The target is the large ribosomal subunit protein eL30 from Euryarchaeota.

Target sequence: MVDVASLIRKAVETGEVILGSERTIKGLKNGKIKMVIVSNNCPNEVKEDIRHYCSISGAKFREFNGDNHRLGAACGKPFAVSVLGIVNPGESKILEEEVEMG

Starting minibinder: QYYSEDKMTAEQNIDSNRKFIASFYGISEEEVTPELLIAVLREAIREGDKERAEEVLAEFLAAQ

Modelled complex:
Amino acid sequence: MVDVASLIRKAVETGEVILGSERTIKGLKNGKIKMVIVSNNCPNEVKEDIRHYCSISGAKFREFNGDNHRLGAACGKPFAVSVLGIVNPGESKILEEEVEMG
Amino acid sequence: QYYSEDKMTAEQNIDSNRKFIASFYGISEEEVTPELLIAVLREAIREGDKERAEEVLAEFLAAQ
């Protein structure tokens, strides 16, 4: 079974991933984002904004089974990340539908 | 208290960030210099939880 965190890391390393809610929303408006992942403690108002832009752009929306610190670590970052947008998964299988929280 | 807005919460947030940075880099908390903390928080403002990172950075600078 492939861990979602490792699939996120692979996308960051081999593809193109936007980090942060503001930059992710901007990417959604530009139609460049294929999937958004949010931490399980992402504020509801931010999550609802993201869902709105995902529905308009056709991007997939998923919730990570971990808080913003765990999501940040999955991205290879020493800080918390509540929202990320995948522009290009690269070698990662993160966009495949059977990928769930571990 | 049911709202986390006091001075102790700010110190806890700074400490939490230092602990996470230390763990991430495999160093002791004492090795997390003010310069490293500030650099990480500035990156967090650009790519992380911006509002939270701005609060932590502001509290840290006020405490210097």
């Amino acid at each position: 079974m492939v861990d979602v965190a490792s699939l996120i890391r692979k996308a960051v390393e081999t593809g193109e991933v936007i980090l942060g809610s503001e930059r992710t929303i901007k990417g959604l408006k530009n139609g460049k984002i294929k999937m958004v992942i949010v931490s399980n403690n992402c504020p509801n108002e931010v999550k609802e904004d993201i869902r709105h832009y995902c529905s308009i752009s056709g991007a997939k929306f998923r919730e990570f089974n971990g808080d913003n610190h765990r999501l940040g670590a999955a991205c290879g970052k020493p800080f918390a990340v509540s929202v990320l947008g995948i522009v290009n998964p690269g070698e990662s299988k993160i966009l495949e539908e059977e990928v769930e929280m571990g | 208290q049911y709202y986390s807005e006091d001075k102790m919460t700010a110190e806890q947030n700074i400490d939490s960030n230092r602990k996470f940075i230390a763990s991430f880099y495999g160093i002791s908390e004492e090795e997390v210099t003010p310069e490293l903390l500030i650099a990480v928080l500035r990156e967090a403002i650009r790519e992380g939880d911006k509002e939270r990172a701005e609060e932590v950075l502001a509290e840290f600078l006020a405490a210097q």

All structures and effects described here come from computer predictions of the interface, and none has been confirmed by experiment.

## Variant 1: F20T and A44Q

In the binder's first helix, F20 rests against target H69, P78 and F79, while A44 in the second helix also meets F79. With F20T and A44Q together, predicted affinity decreases, so the starting design remains the parent.

T20 hydrogen-bonds to H69 but no longer reaches P78, and Q44 still meets F79. The binder shifts, and its D49 loses hydrogen bonds to target N68 and S82. Either substitution could be responsible.

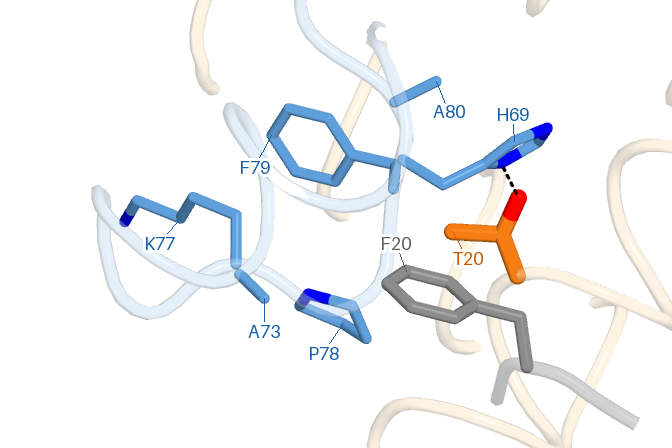
F20T near target H69, P78 and F79, with the old side chain in gray, the new one in orange and target residues in blue. Here and below, any dashes link polar atoms that lie close in one sampled model; the discussion ignores those that don't recur across predictions.

## Variant 2: N17Y and E55K

N17Y and E55K replace residues in the binder's first and third helices, neither in steady contact with the target. The variant is a poorer predicted binder and is set aside.

Y17 now reaches target F79, while K55 finds no partner. These contacts do not explain the decline.

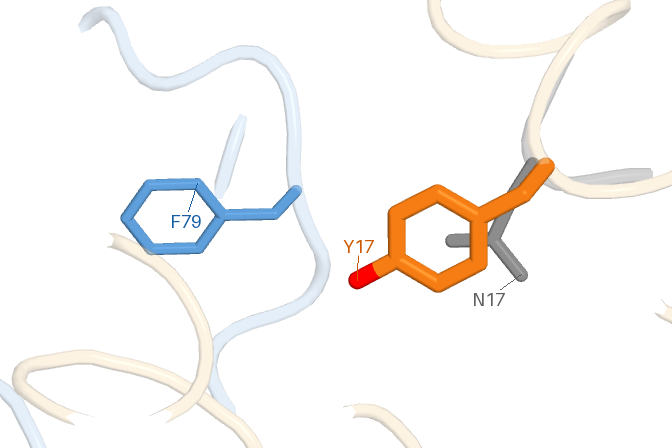
N17Y beside target F79.

## Variant 3: A44G and E55K

A44G removes the methyl group that touches target F79, and E55K again reverses a charge away from the interface. This variant is predicted to bind more tightly and becomes the parent.

G44 only grazes F79 and the binder repositions, bringing its Y2 against target N40, G66 and D67. Binder E43 gives up its salt bridge to target K77. The extra room at position 44 may permit a better fit, though neither substitution is tested alone.

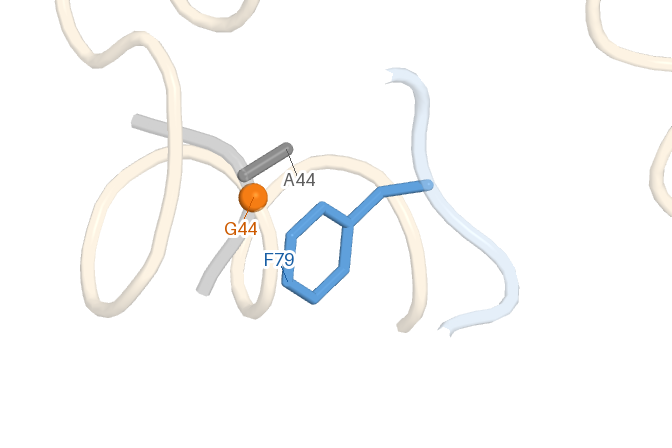
A44G beside target F79.

## Variant 4: N17L

In the new parent, binder N17 just brushes target H69. N17L is predicted to diminish binding and is dropped.

Leucine gets no better hold on H69, while binder Y2 loses target G66 and binder K50 loses a hydrogen bond to target E22. Added hydrophobicity seems to offer little without added contact.

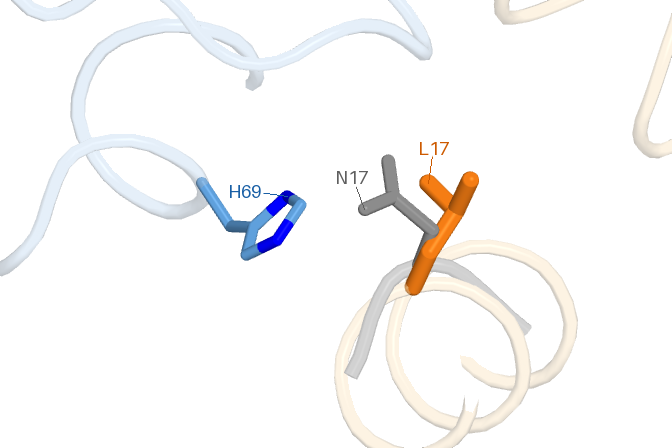
N17L near target H69.

## Variant 5: G48M and D49Q

G48M and D49Q alter the loop between the binder's second and third helices. G48 lightly touches target L19, G20, E22 and F79, and D49 hydrogen-bonds to the backbone of target S21 and S82. Predicted affinity decreases sharply, and the parent stays.

M48 presses against L19, G20 and F79, but the binder shifts and Q49 touches only target R23. A short carboxylate suits backbone NH groups, so losing it may be costly, although methionine could also crowd the loop.

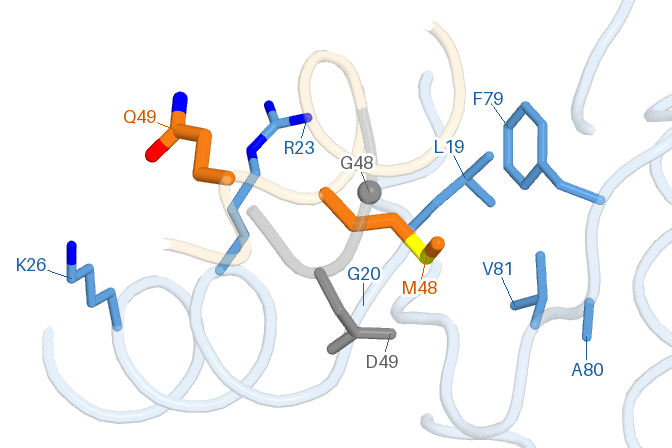
G48M and D49Q near target L19, G20, R23 and F79, with the old binder laid onto the new pose.

## Variant 6: F24W and G44I

Binder F24, in the first helix, lies across target G76, K77 and P78, and G44 skims F79. F24W and G44I enlarge both residues. The result is expected to be a much weaker binder and is discarded.

The prediction finds no reliable placement on the target. Crowding at either position is plausible, but there are no trustworthy contacts to check.

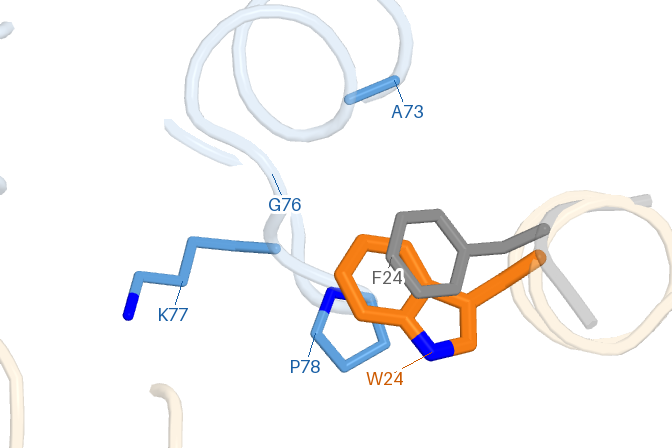
F24W near target G76, K77 and P78, with the variant laid onto the parent's pose.

## Variant 7: E5D

E5, in the binder's N-terminal loop, pairs backbone to backbone with target N41, touches P43 and hydrogen-bonds to N68 and S82. E5D keeps the charge and shortens the side chain by one carbon. It is predicted to bind far more weakly, so glutamate stays.

D5 makes no steady contact, and binder Y2 comes off the target too. Reach apparently matters here, and glutamate may anchor the whole N-terminal stretch.

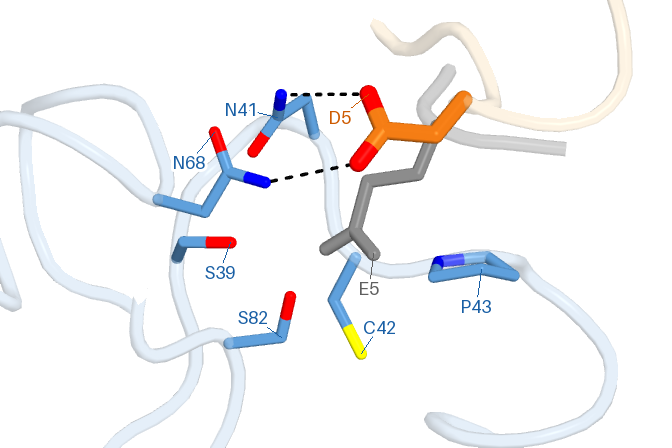
E5D near target N41, P43, N68 and S82.

## Variant 8: F24E and G44M

F24E puts a charge where the binder's ring covers target G76, K77 and P78, and G44M lengthens the residue beside target F79. This is a far poorer predicted binder, and the parent is unchanged.

Again, no dependable binding arrangement emerges. Like variant 6, this one removes F24 while adding bulk at position 44, so the two possible causes remain tangled.

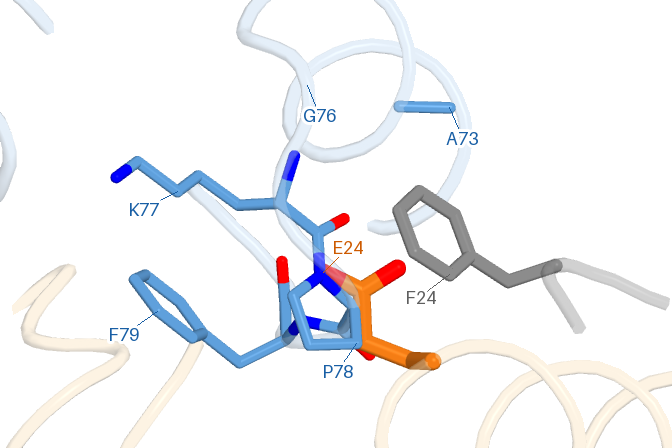
F24E near target G76, K77 and P78, with the variant laid onto the parent's pose.

## Variant 9: R46V

R46, in the binder's second helix, makes a hydrogen bond involving the backbone with target R23. R46V is predicted to diminish binding greatly and is not kept.

V46 makes only glancing contact with R23, the binder shifts, and its Y2 leaves the target. Valine branches close to the backbone and is less suited to helices, which may disturb the local geometry.

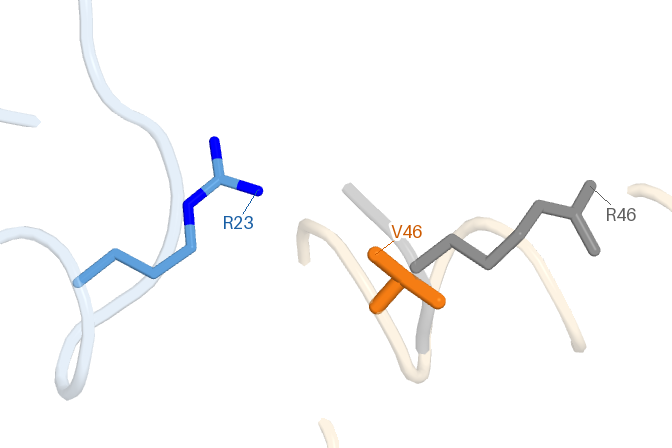
R46V near target R23.

## Variant 10: Y3N

Y3, in the binder's N-terminal loop, makes only faint contact with target N41. With Y3N, predicted affinity decreases steeply, so tyrosine is retained.

N3 has no steady partner, and neighboring Y2 loses target N40, G66 and D67. The Y3 ring may help shape the loop, which would explain its importance despite so little direct contact.

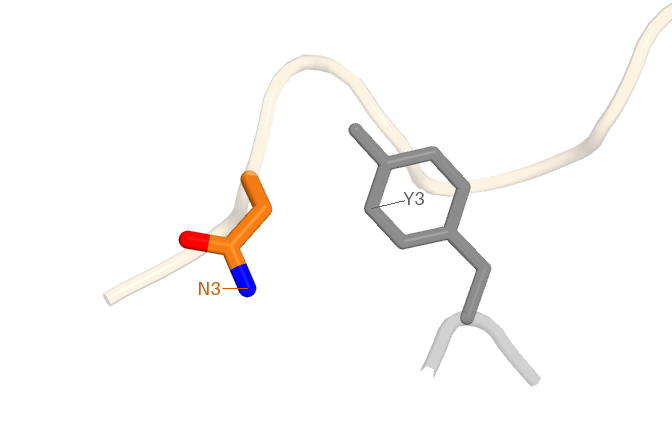
Y3N, with the old binder laid onto the new pose and no target residue close enough to draw.

## Variant 11: F20N and E43L

In this parent, binder F20 contacts target H69, A73 and P78, and binder E43 rests on target F79. Combining F20N with E43L gives a poorer predicted binder, which is set aside.

N20 stays against H69 and hydrogen-bonds to the P78 backbone, while L43 still touches F79. Binder S16 gains a hydrogen bond to H69, but binder Y2 loses its hold on the target. This variant alone cannot assign the cost to either substitution.

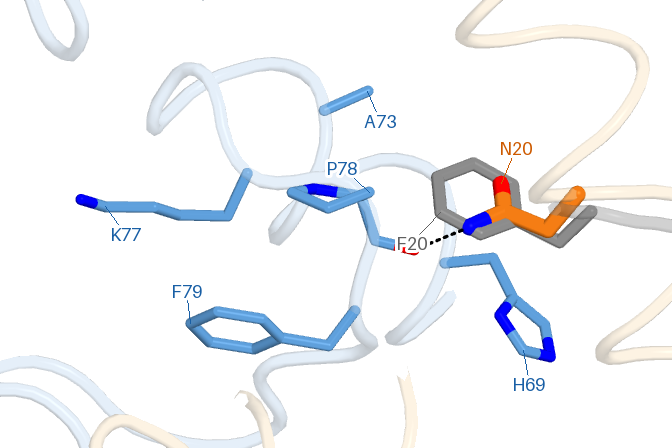
F20N near target H69, A73 and P78.

## Variant 12: E47K

E47, at the end of the binder's second helix, forms a salt bridge with target K77 and leans on F79. E47K is expected to be a weaker binder, and the parent stands.

K47 keeps the F79 contact, but the salt bridge disappears, as do binder Y2's contacts. A positive charge probably fits poorly near target K77 and R23.

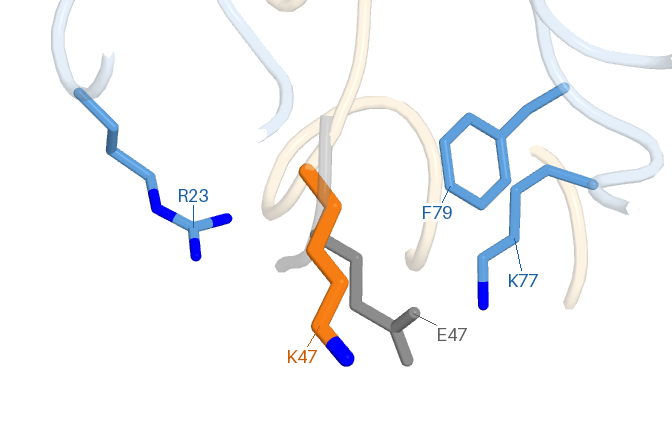
E47K near target R23, K77 and F79.

## Variant 13: F20N

F20N now comes alone, replacing the binder ring that contacts target H69, A73 and P78. It is predicted to boost binding and joins the parent.

N20 touches H69 and hydrogen-bonds to the P78 backbone, and binder S16 also hydrogen-bonds to H69. A small amide can satisfy backbone groups that phenylalanine merely covers, which likely helps. The comparison also points to E43L as the liability in variant 11, at least alongside N20.

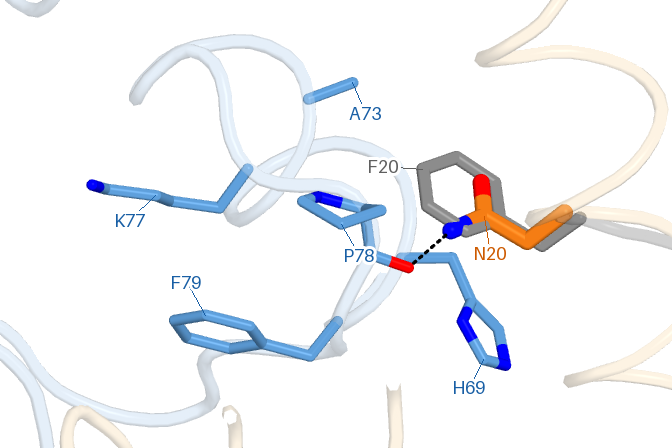
F20N near target H69, P78 and F79.

## Variant 14: D15E and N17Y

D15E and N17Y both lie in the binder's first helix, where D15 has no steady target contact and N17 now touches target H69. Predicted affinity increases, and both substitutions are carried forward.

Y17 lies against target H69 and A80, binder R52 gains a hydrogen bond to target S21, and E15 remains unpaired. The ring may suit this parent better than the starting design of variant 2, but its companion substitution differs too, so it cannot take sole credit.

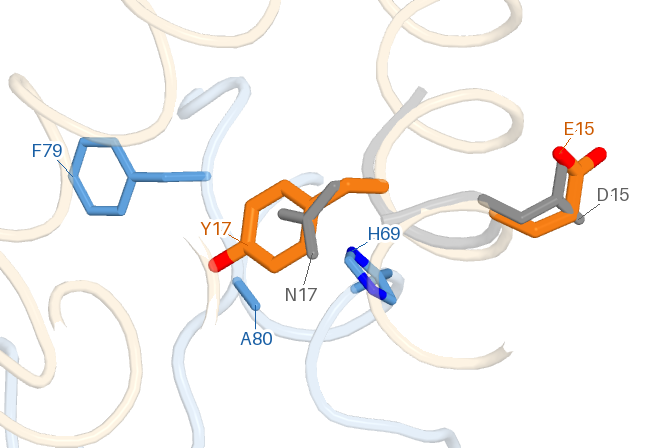
N17Y and D15E, shown with target H69, F79 and A80.

## Variant 15: Y3S and E5N

Y3S and E5N return to the binder's N-terminal loop, where Y3 brushes target N41 and E5 hydrogen-bonds to N41, N68 and S82. The variant is predicted to bind much more weakly and goes no further.

Neither new residue holds the target, and binder D6 slips off target P43. This agrees with variants 7 and 10, where shortening either residue alone is costly.

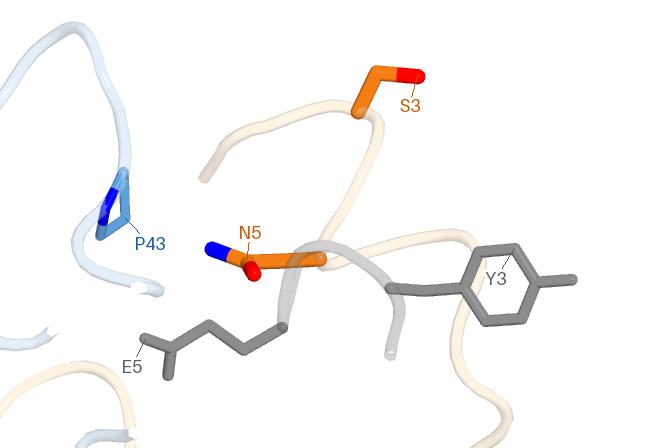
Y3S and E5N near target P43, with the old binder laid onto the new pose.

## Variant 16: S16N and D49R

Binder S16 hydrogen-bonds to target H69, and binder D49 to target S21 and S82, despite sitting near the like charge of target E22. S16N with D49R yields a far poorer predicted binder, leaving the parent in place.

The binder can no longer be placed with confidence. Arginine may be too long and oppositely charged for the backbone site that aspartate fills, though S16N could contribute.

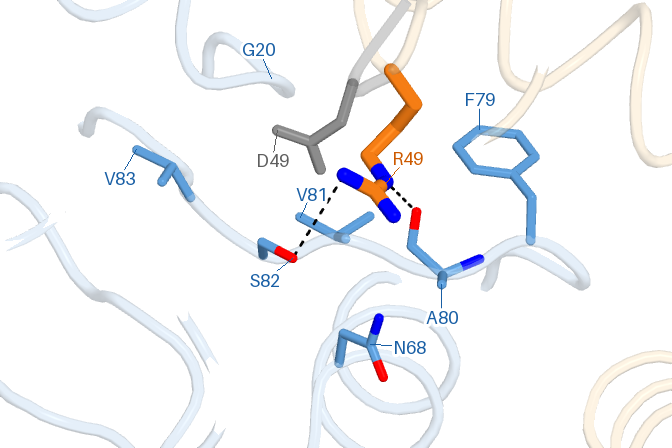
D49R near target G20, A80, V81 and S82.

## Variant 17: E5R and R46N

E5R reverses the charge of the binder residue linked to target N41, N68 and S82, while R46N replaces one that now only grazes target R23. Predicted affinity decreases, and neither is adopted.

R5 has no steady contact, binder D6 loses target P43, and N46 still grazes R23. Losing the glutamate is a likely cause, but the contacts do not explain why the decline is milder than with E5D.

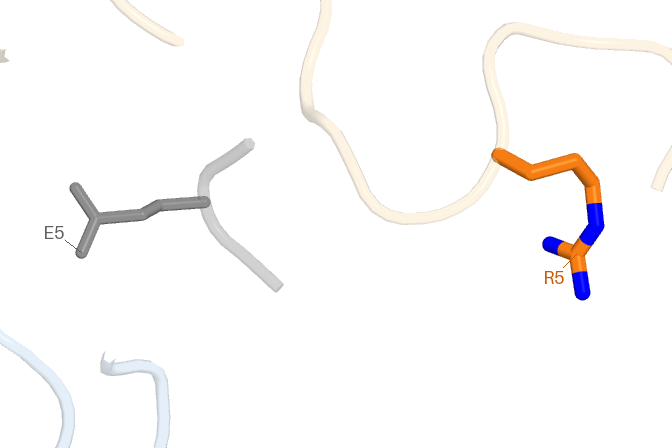
E5R, with the old binder laid onto the new pose and no target residue close enough to draw.

## What the target wants

The best design is variant 14, carrying D15E, N17Y, F20N, A44G and E55K. It is predicted to bind far more tightly than the starting design, with a confidently modelled interface.

Final sequence: QYYSEDKMTAEQNIESYRKNIASFYGISEEEVTPELLIAVLREGIREGDKERAEKVLAEFLAAQ

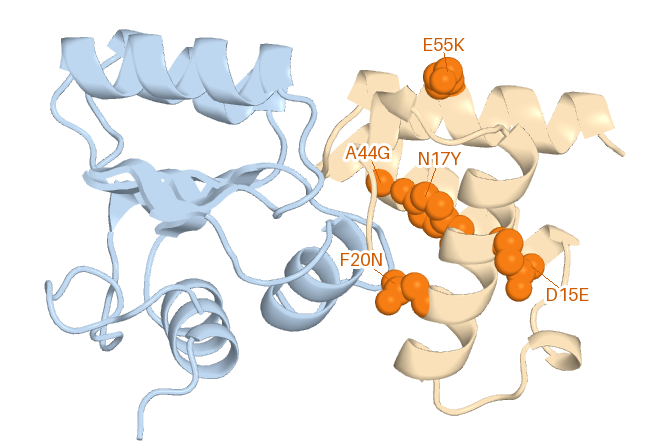
The final complex, with the target in pale blue, the binder in pale orange and side chains that differ from the start as orange spheres.

The predictions favor nonpolar cover over the target's G76 to F79 loop, supplied by binder F24, Y25 and V40, with E43 and E47 also resting on F79. Position 44 appears to need a small residue, though it is never changed alone.

Around that patch, they favor well-placed polar groups on the binder: asparagine at 20 for the backbone of target P78, glutamate at 47 for K77, and a full-length glutamate at 5 for N68 and S82. Aspartate at 49, facing target S21 and S82, and serine and tyrosine at 16 and 17, beside H69, also look suitable, on evidence from paired substitutions. Binder Y3 and R46 are worth keeping despite their slight contacts, as is Y2, which lies against target N40 and N41.

The changes to avoid are shortening binder residue 3 or 5, valine at 46, lysine at 47, and leucine at 17 or 43. Replacing F24 or D49, or adding bulk at 44, also looks risky.